# Substitutions in a nanobody against an actinomycete hemerythrin domain-containing protein

Target, a hemerythrin domain-containing protein from Actinomycetes (possibly a single domain of it): MKTIDLAEVLTQEHREIDAGIEAFVRSLAAGSVEPDPLVGAMAALRRHIYLEETLLFPPIRHAGMSMPLLVMAKEHGLLWRLMDHLDSLLAAQDVDALQVRCEELQLILDQHNRKEEPIVYPRSAGDLTSEEAQVLAQFVESGSTPDGWVCEAVG

Starting nanobody (VHH): QVQLQESGGGLVQAGGSLRLSCAASGTISINDIMGWYRQAPGKEREFVATIIYGYKKYYADSVKGRFTISRDNAKNTVYLQMNSLKPEDTAVYYCAVAEMTPDGGEYWGQGTQVTVSS

This is the structural model for those sequences.
């Protein structure tokens, strides 16, 4: 299999997640609660976090990047707890709280992605073995997060 | 290159406090990560606290609420205020700096011993 540009693929997943959250926030501003875009974005974000913590970060950490990955993992914990709260707010249909918490999610994600994309993702080309890159690429294509998995900072 | 010098370790009774300092020489960006790790005899080195952008702080669960990290950006010095110390906090404490770039290095101090007696 030819080498996939993993940095580009993972960055595109960030844009798709961003778009889903933004679509939900726009529907709230228009007076409608349309949960599907937010539910989809949060599912994608949880899967994305699993991919990073189990397939991407370990080889990069082994290659010598330690403290930046620790910061990323701590921020994953913030995102994970916020997503759990948003699930509860959707169930309660608390529109004002949904607006506030989605804006918080967007802010934390923007700050997180602005570090991750230029600092961590470029390491994917050099720090993963061919086998590790292939496992990650296969997960991007068709992988799913194991039931009950929780990100490192929450678990 | 960056050189790190820790100070402030020592012997203290349980319940007491210590303040560790780590002075960095060389060029340090505000964006670089500064932090503290510790290693007890026979154990793996573990994360204690980190500060990024000079203000954003993260802690290990075992020290949250008792330890406070801070940074003096003008002096490139990071501090660890350790309160309510317990015997399990006994370790060599290491200061660390990581450059926030894809090719950036991580730099470590020589360590300072903290011993908490019961």
């Amino acid at each position: 299999m030819k080498t996939i540009d993993l940095a580009e693929v993972l960055t595109q997943e960030h844009r798709e997640i961003d778009a889903g959250i933004e679509a939900f926030v726009r529907s709230l501003a228009a007076g409608s609660v349309e949960p599907d875009p937010l539910v989809g974005a949060m599912a994608a974000l949880r899967r994305h976090i699993y991919l990073e913590e189990t397939l991407l970060f370990p080889p990069i950490r082994h290659a010598g990047m330690s403290m930046p990955l620790l910061v990323m993992a701590k921020e994953h914990g913030l995102l994970w707890r916020l997503m759990d709260h948003l699930d509860s707010l959707l169930a309660a249909q608390d529109v004002d709280a949904l607006q506030v918490r989605c804006e918080e999610l967007q802010l934390i994600l923007d700050q997180h992605n602005r570090k991750e994309e230029p600092i961590v993702y470029p390491r994917s080309a050099g720090d993963l073995t061919s086998e590790e890159a292939q496992v990650l690429a296969q997960f991007v294509e068709s992988g799913s997060t194991p039931d009950g998995w929780v990100c490192e900072a929450v678990g | 290159q960056v050189q790190l010098q820790e100070s402030g370790g020592g012997l203290v009774q349980a319940g007491g406090s210590l303040r560790l300092s780590c002075a960095a020489s060389g060029t340090i960006s505000i964006n670089d990560i500064m932090g503290w790790y510790r290693q007890a005899p026979g154990k793996e080195r573990e994360f204690v606290a980190t500060i990024i952008y000079g203000y954003k702080k993260y802690y290990a669960d075992s020290v949250k609420g008792r330890f406070t990290i801070s940074r003096d950006n003008a002096k490139n010095t990071v501090y660890l205020q350790m309160n309510s110390l317990k015997p399990e906090d006994t370790a060599v404490y290491y200061c660390a700096v990581a450059e926030m770039t894809p090719d950036g290095g991580e730099y470590w101090g020589q360590g300072t011993q903290v011993t908490v007696s019961s």

The site was mostly helical. On the target, loop residues G64 and M65 led into a stretch from S66 to L78, where nonpolar M67, P68, L70, V71 and L78 lay alongside charged K74 and E75. A second helical stretch supplied I108, Q111, K115, P118 and I119. Numbering is sequential along each chain and follows no antibody scheme. All structures and binding effects described here were computed, not measured.

## Step 1: G to T at position 35, V to R at position 97

Changing G to T at position 35 in CDR1 and V to R at position 97 in CDR3 improved predicted binding. T35 rested against target M67, which glycine had only grazed, while residue 97 remained marginal. Binder Y58 also reached target L78. Threonine may have filled a gap beside the methionine, but neither substitution was tested alone. This design became the current lead.

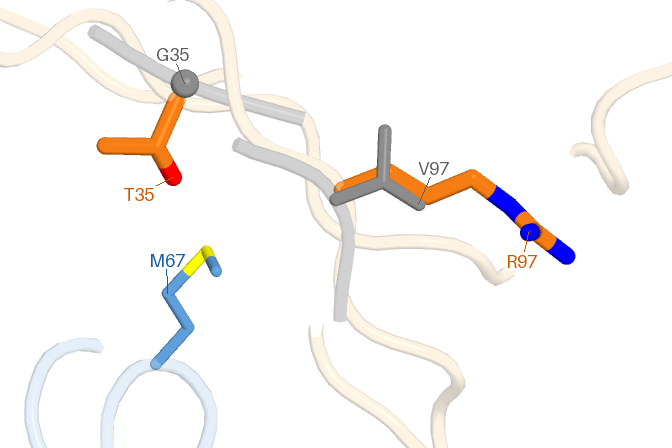
G to T at position 35 and V to R at position 97 near target M67, with old side chains gray, new ones orange and target residues blue. Each close-up shows one of several predicted models, with close polar atoms joined by dashes; the discussion ignores those that don't recur across predictions.

## Step 2: R to W at position 97, A to W at position 98

With R to W at position 97 and A to W at position 98, both in CDR3, the design ranked far lower. No reliable complex emerged. A98 had sat directly against target M67, where an indole may not have fitted, although either tryptophan could have been responsible. Both were dropped.

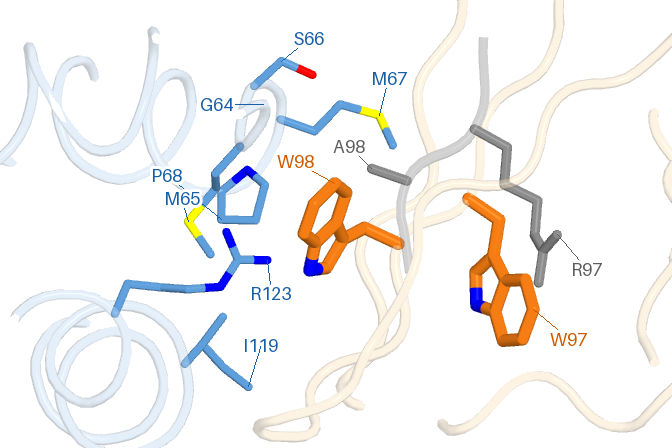
R to W at position 97 and A to W at position 98, with target G64 through P68, I119 and R123.

## Step 3: Y to R at position 58

Substituting Y to R at position 58 in CDR2 was predicted to be very harmful. Tyrosine had lain against target K74 and L78, whereas the arginine variant could not be placed with confidence. Losing a flat ring and bringing positive charge near K74 were plausible causes. The current lead kept tyrosine.

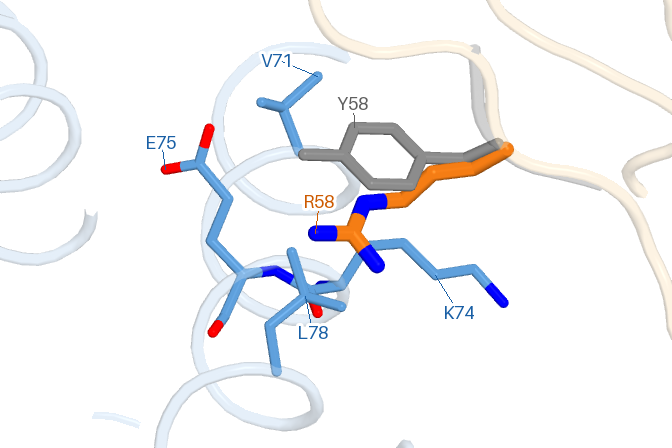
Y to R at position 58, overlaid on the earlier design's pose, with target V71, K74, E75 and L78.

## Step 4: E to Q at position 106

Predicted binding was weaker after E to Q at position 106 in CDR3. Glutamate had hydrogen-bonded to the backbone of target S66 and M67. Glutamine kept those bonds and added others to G64 and S66, but no longer packed against S66. Backbone NH groups at the start of a helix favor a negative partner, so the charge may have mattered more than extra neutral bonds. E106 stayed.

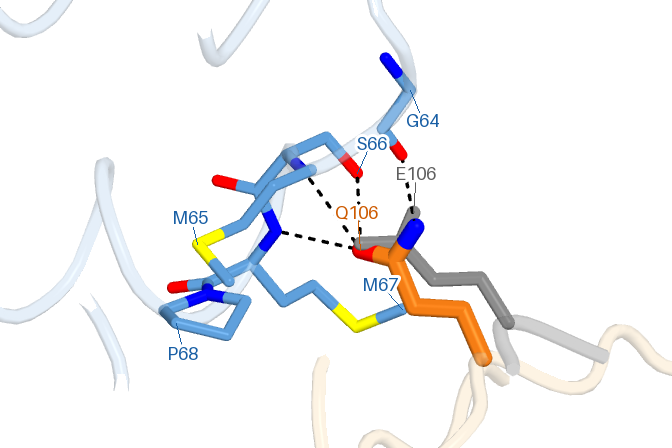
E to Q at position 106 beside target G64 through P68.

## Step 5: K to R at position 56

The variant with K to R at position 56 in CDR2 came out ahead in the prediction. Both side chains hydrogen-bonded to target Q111, but now binder Y55 also bonded to it, and binder Y53 packed against it and bonded to its backbone. The broader guanidinium group may have helped settle the loop around Q111. R56 was carried forward.

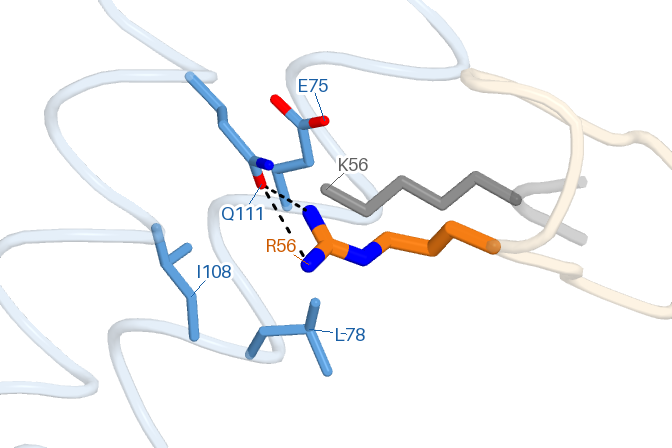
K to R at position 56 with target E75, L78, I108 and Q111.

## Step 6: Y to W at position 58

Predicted binding became much stronger with Y to W at position 58. Tyrosine had covered target K74 and L78, and tryptophan extended this to V71 and E75. Binder R56 gained a salt bridge with E75 and contact with L78, while Y53 lost its bond to the Q111 backbone. A ring without a hydroxyl probably suited this patch, where even the charged residues offered nonpolar stems. W58 joined the current lead.

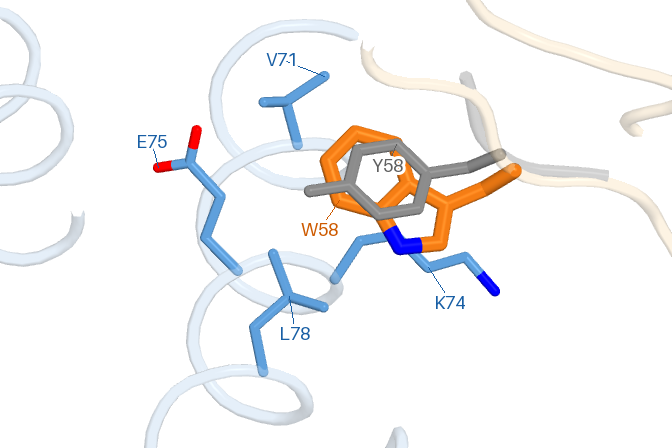
Y to W at position 58 with target V71, K74, E75 and L78.

## Step 7: W to E at position 58

Changing W to E at position 58 sharply reduced predicted binding. Glutamate touched only target K74, giving up V71, E75 and L78, and binder Y53 lost its hydrogen bond to target K115. The nearby lysine apparently could not compensate for the missing ring, and E75 may have repelled the acid. Tryptophan was retained.

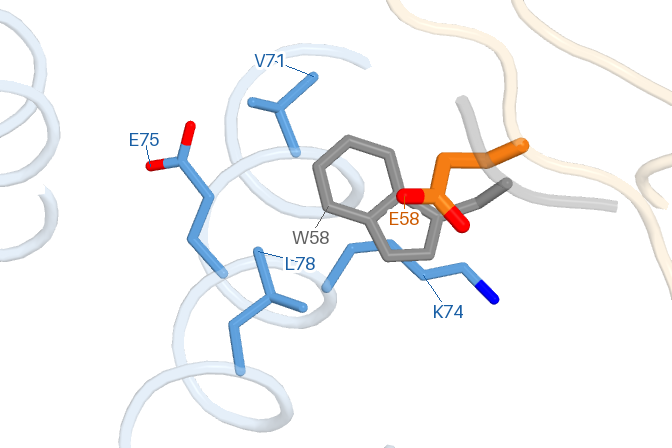
W to E at position 58 beside target V71, K74, E75 and L78.

## Step 8: Y to F at position 53

The design with Y to F at position 53 in CDR2 ranked lower. In the current lead, Y53 leaned on target Q111 and hydrogen-bonded to K115. Phenylalanine made no lasting contact, and the salt bridge from binder R56 to target E75 disappeared. The hydroxyl therefore seemed to anchor this part of the loop, and Y53 stayed.

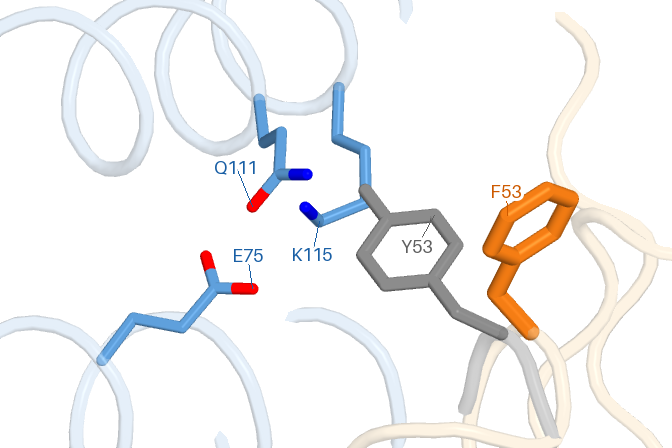
Y to F at position 53 with target E75, Q111 and K115.

## Step 9: R to P at position 97

Introducing R to P at position 97 left the design far behind in the prediction. It gave no dependable binding pose and was discarded. Arginine had only brushed target M67, so lost contact explained little. Proline lacks a backbone NH and restricts the chain, and may have distorted the base of CDR3.

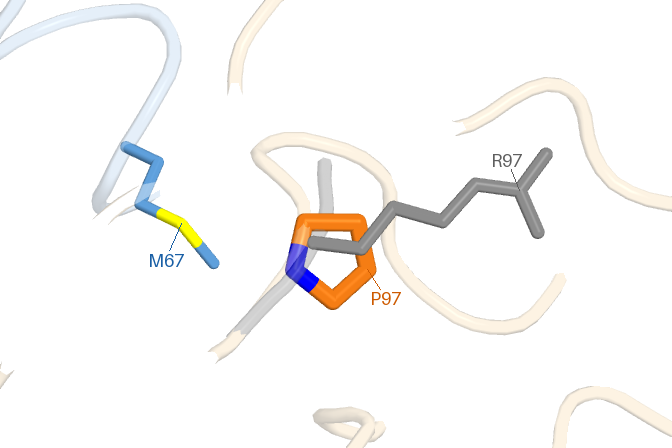
R to P at position 97, superimposed on the earlier design's pose, with target M67.

## Step 10: Y to L at position 55, E to Q at position 106

Together, Y to L at position 55 in CDR2 and E to Q at position 106 were predicted to be harmful. Leucine could not replace tyrosine's hydrogen bond to target Q111 and found no stable contact, while Q106 bonded as in step 4. Since glutamine alone had already lowered the ranking, leucine's share was uncertain. Neither was kept.

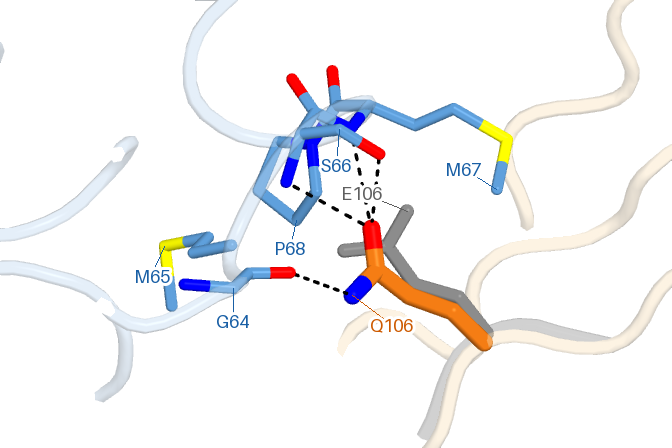
E to Q at position 106 with target G64, M65, S66, M67 and P68.

## Step 11: Y to I at position 53

Predicted binding was reduced by Y to I at position 53. Like phenylalanine, isoleucine lost hold of target Q111 and K115, and the binder's R56 salt bridge again broke. Neighboring I52 shifted from target K115 to V71. Hydrophobic bulk appeared to be no substitute for a ring bearing a hydroxyl, and the current lead stood.

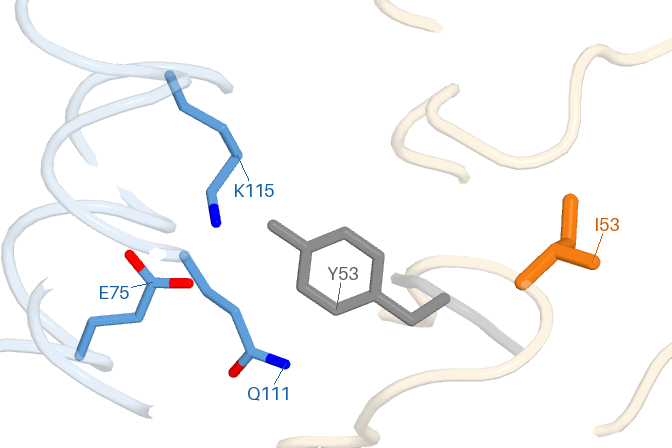
Y to I at position 53 near target E75, Q111 and K115.

## Step 12: I to L at position 52, W to F at position 58

Pairing I to L at position 52 with W to F at position 58, both in CDR2, gave a design that ranked lower. L52 still touched target K115, and F58 kept K74, E75 and L78 but missed V71. Binder Y53 lost its K115 hydrogen bond and its Q111 contact. This step alone could not separate the substitutions, and both were set aside.

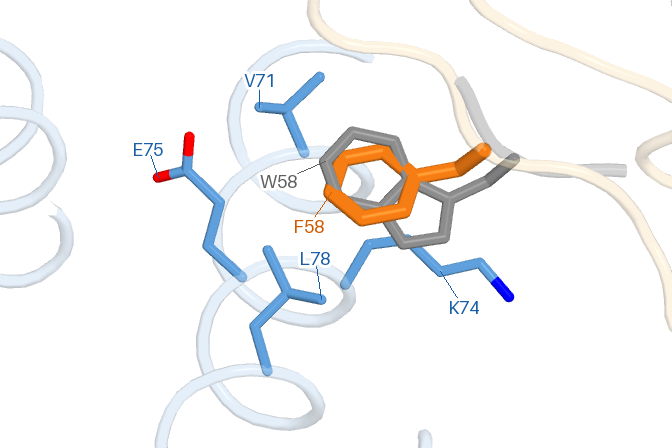
W to F at position 58 with target V71, K74, E75 and L78.

## Step 13: T to V at position 35

Exchanging T to V at position 35 left predicted binding essentially unchanged. Valine kept the contact with target M67 and added L70, while binder W108 also reached M67. The two side chains are similar in shape, which suggested that threonine's hydroxyl was dispensable. With no clear gain, T35 remained.

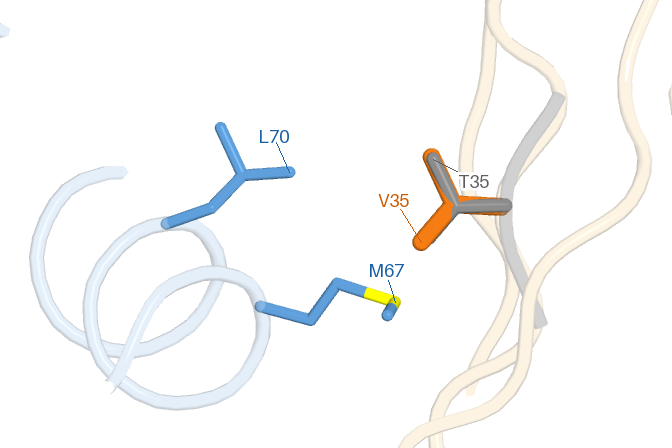
T to V at position 35 beside target M67 and L70.

## Step 14: W to F at position 58

On its own, W to F at position 58 was predicted to be harmless, ranking about level with the current lead, which kept tryptophan. Phenylalanine covered target K74, E75 and L78, so reaching V71 seemed unnecessary. This pointed to L52, alone or in combination, as the liability in step 12. It also suggested that the gain in step 6 owed more to removing tyrosine's hydroxyl than to enlarging the ring.

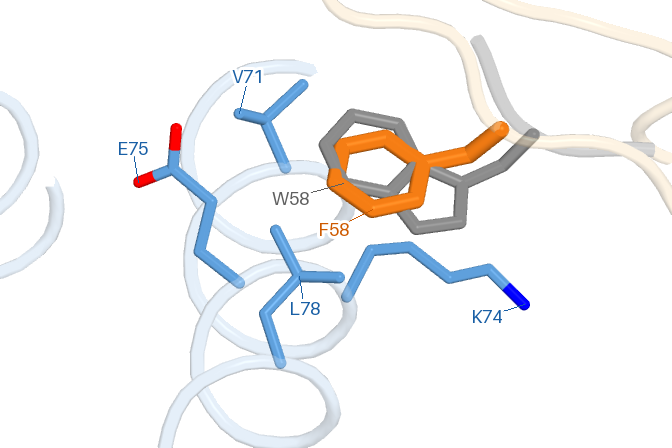
W to F at position 58 alongside target V71, K74, E75 and L78.

## Step 15: W to D at position 58

Predicted binding was far weaker with W to D at position 58. Like glutamate, aspartate held only target K74. Binder T35, I52 and Y53 also lost their packing against M67, K115 and Q111, respectively. A short acid probably left the patch uncovered while placing like charge near E75, and it was rejected.

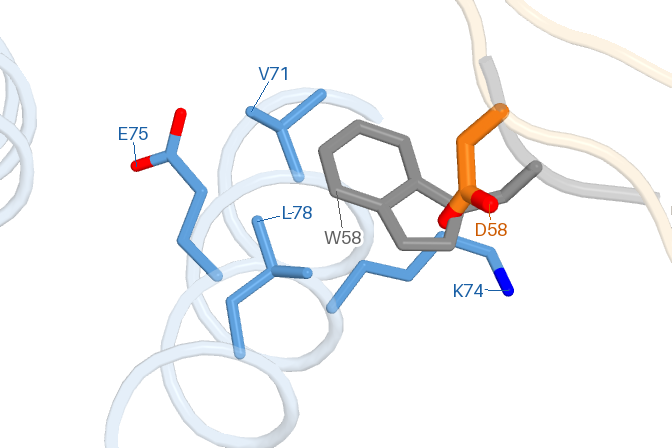
W to D at position 58 with target V71, K74, E75 and L78.

## The final design

The best design came from step 6 and ranked far higher than the start, with a confidently predicted interface. It carried G to T at position 35, K to R at position 56, Y to W at position 58 and V to R at position 97.

Final sequence: QVQLQESGGGLVQAGGSLRLSCAASGTISINDIMTWYRQAPGKEREFVATIIYGYRKWYADSVKGRFTISRDNAKNTVYLQMNSLKPEDTAVYYCARAEMTPDGGEYWGQGTQVTVSS

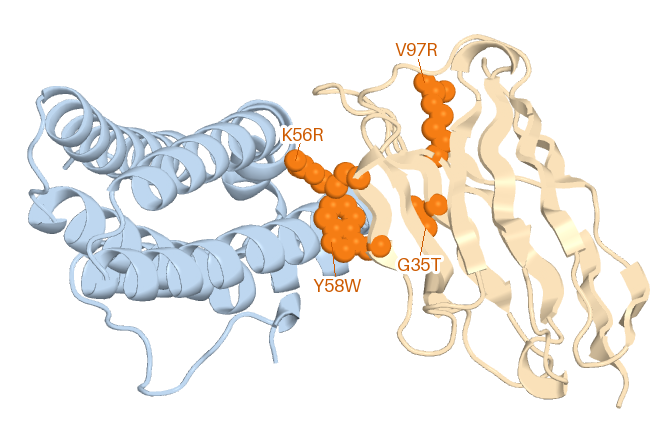
The whole final complex, with the target pale blue, the binder pale orange and side chains that differ from the start as orange spheres.

## What the predictions favored for this target

Around target M67, the favored designs formed a largely nonpolar cradle from binder I33, Y37, A96, A98 and a small branched residue, T or V, at position 35. Glutamate was preferred to glutamine at position 106, against the S66 and M67 backbone. Binder F47 covered target L70 and K74, and M100 covered P68, K115 and I119, though neither was varied.

Over target K74, E75 and L78, the predictions favored W or F at position 58, beside an arginine at position 56 that linked E75 and Q111. Near Q111 and K115, they favored tyrosine at position 53, with less direct support for keeping I52 and Y55.

The predictions argued most strongly against charged residues at position 58, proline at position 97 and paired tryptophans at positions 97 and 98. They also discouraged purely nonpolar side chains at position 53 and neutralizing E106, even when that added hydrogen bonds.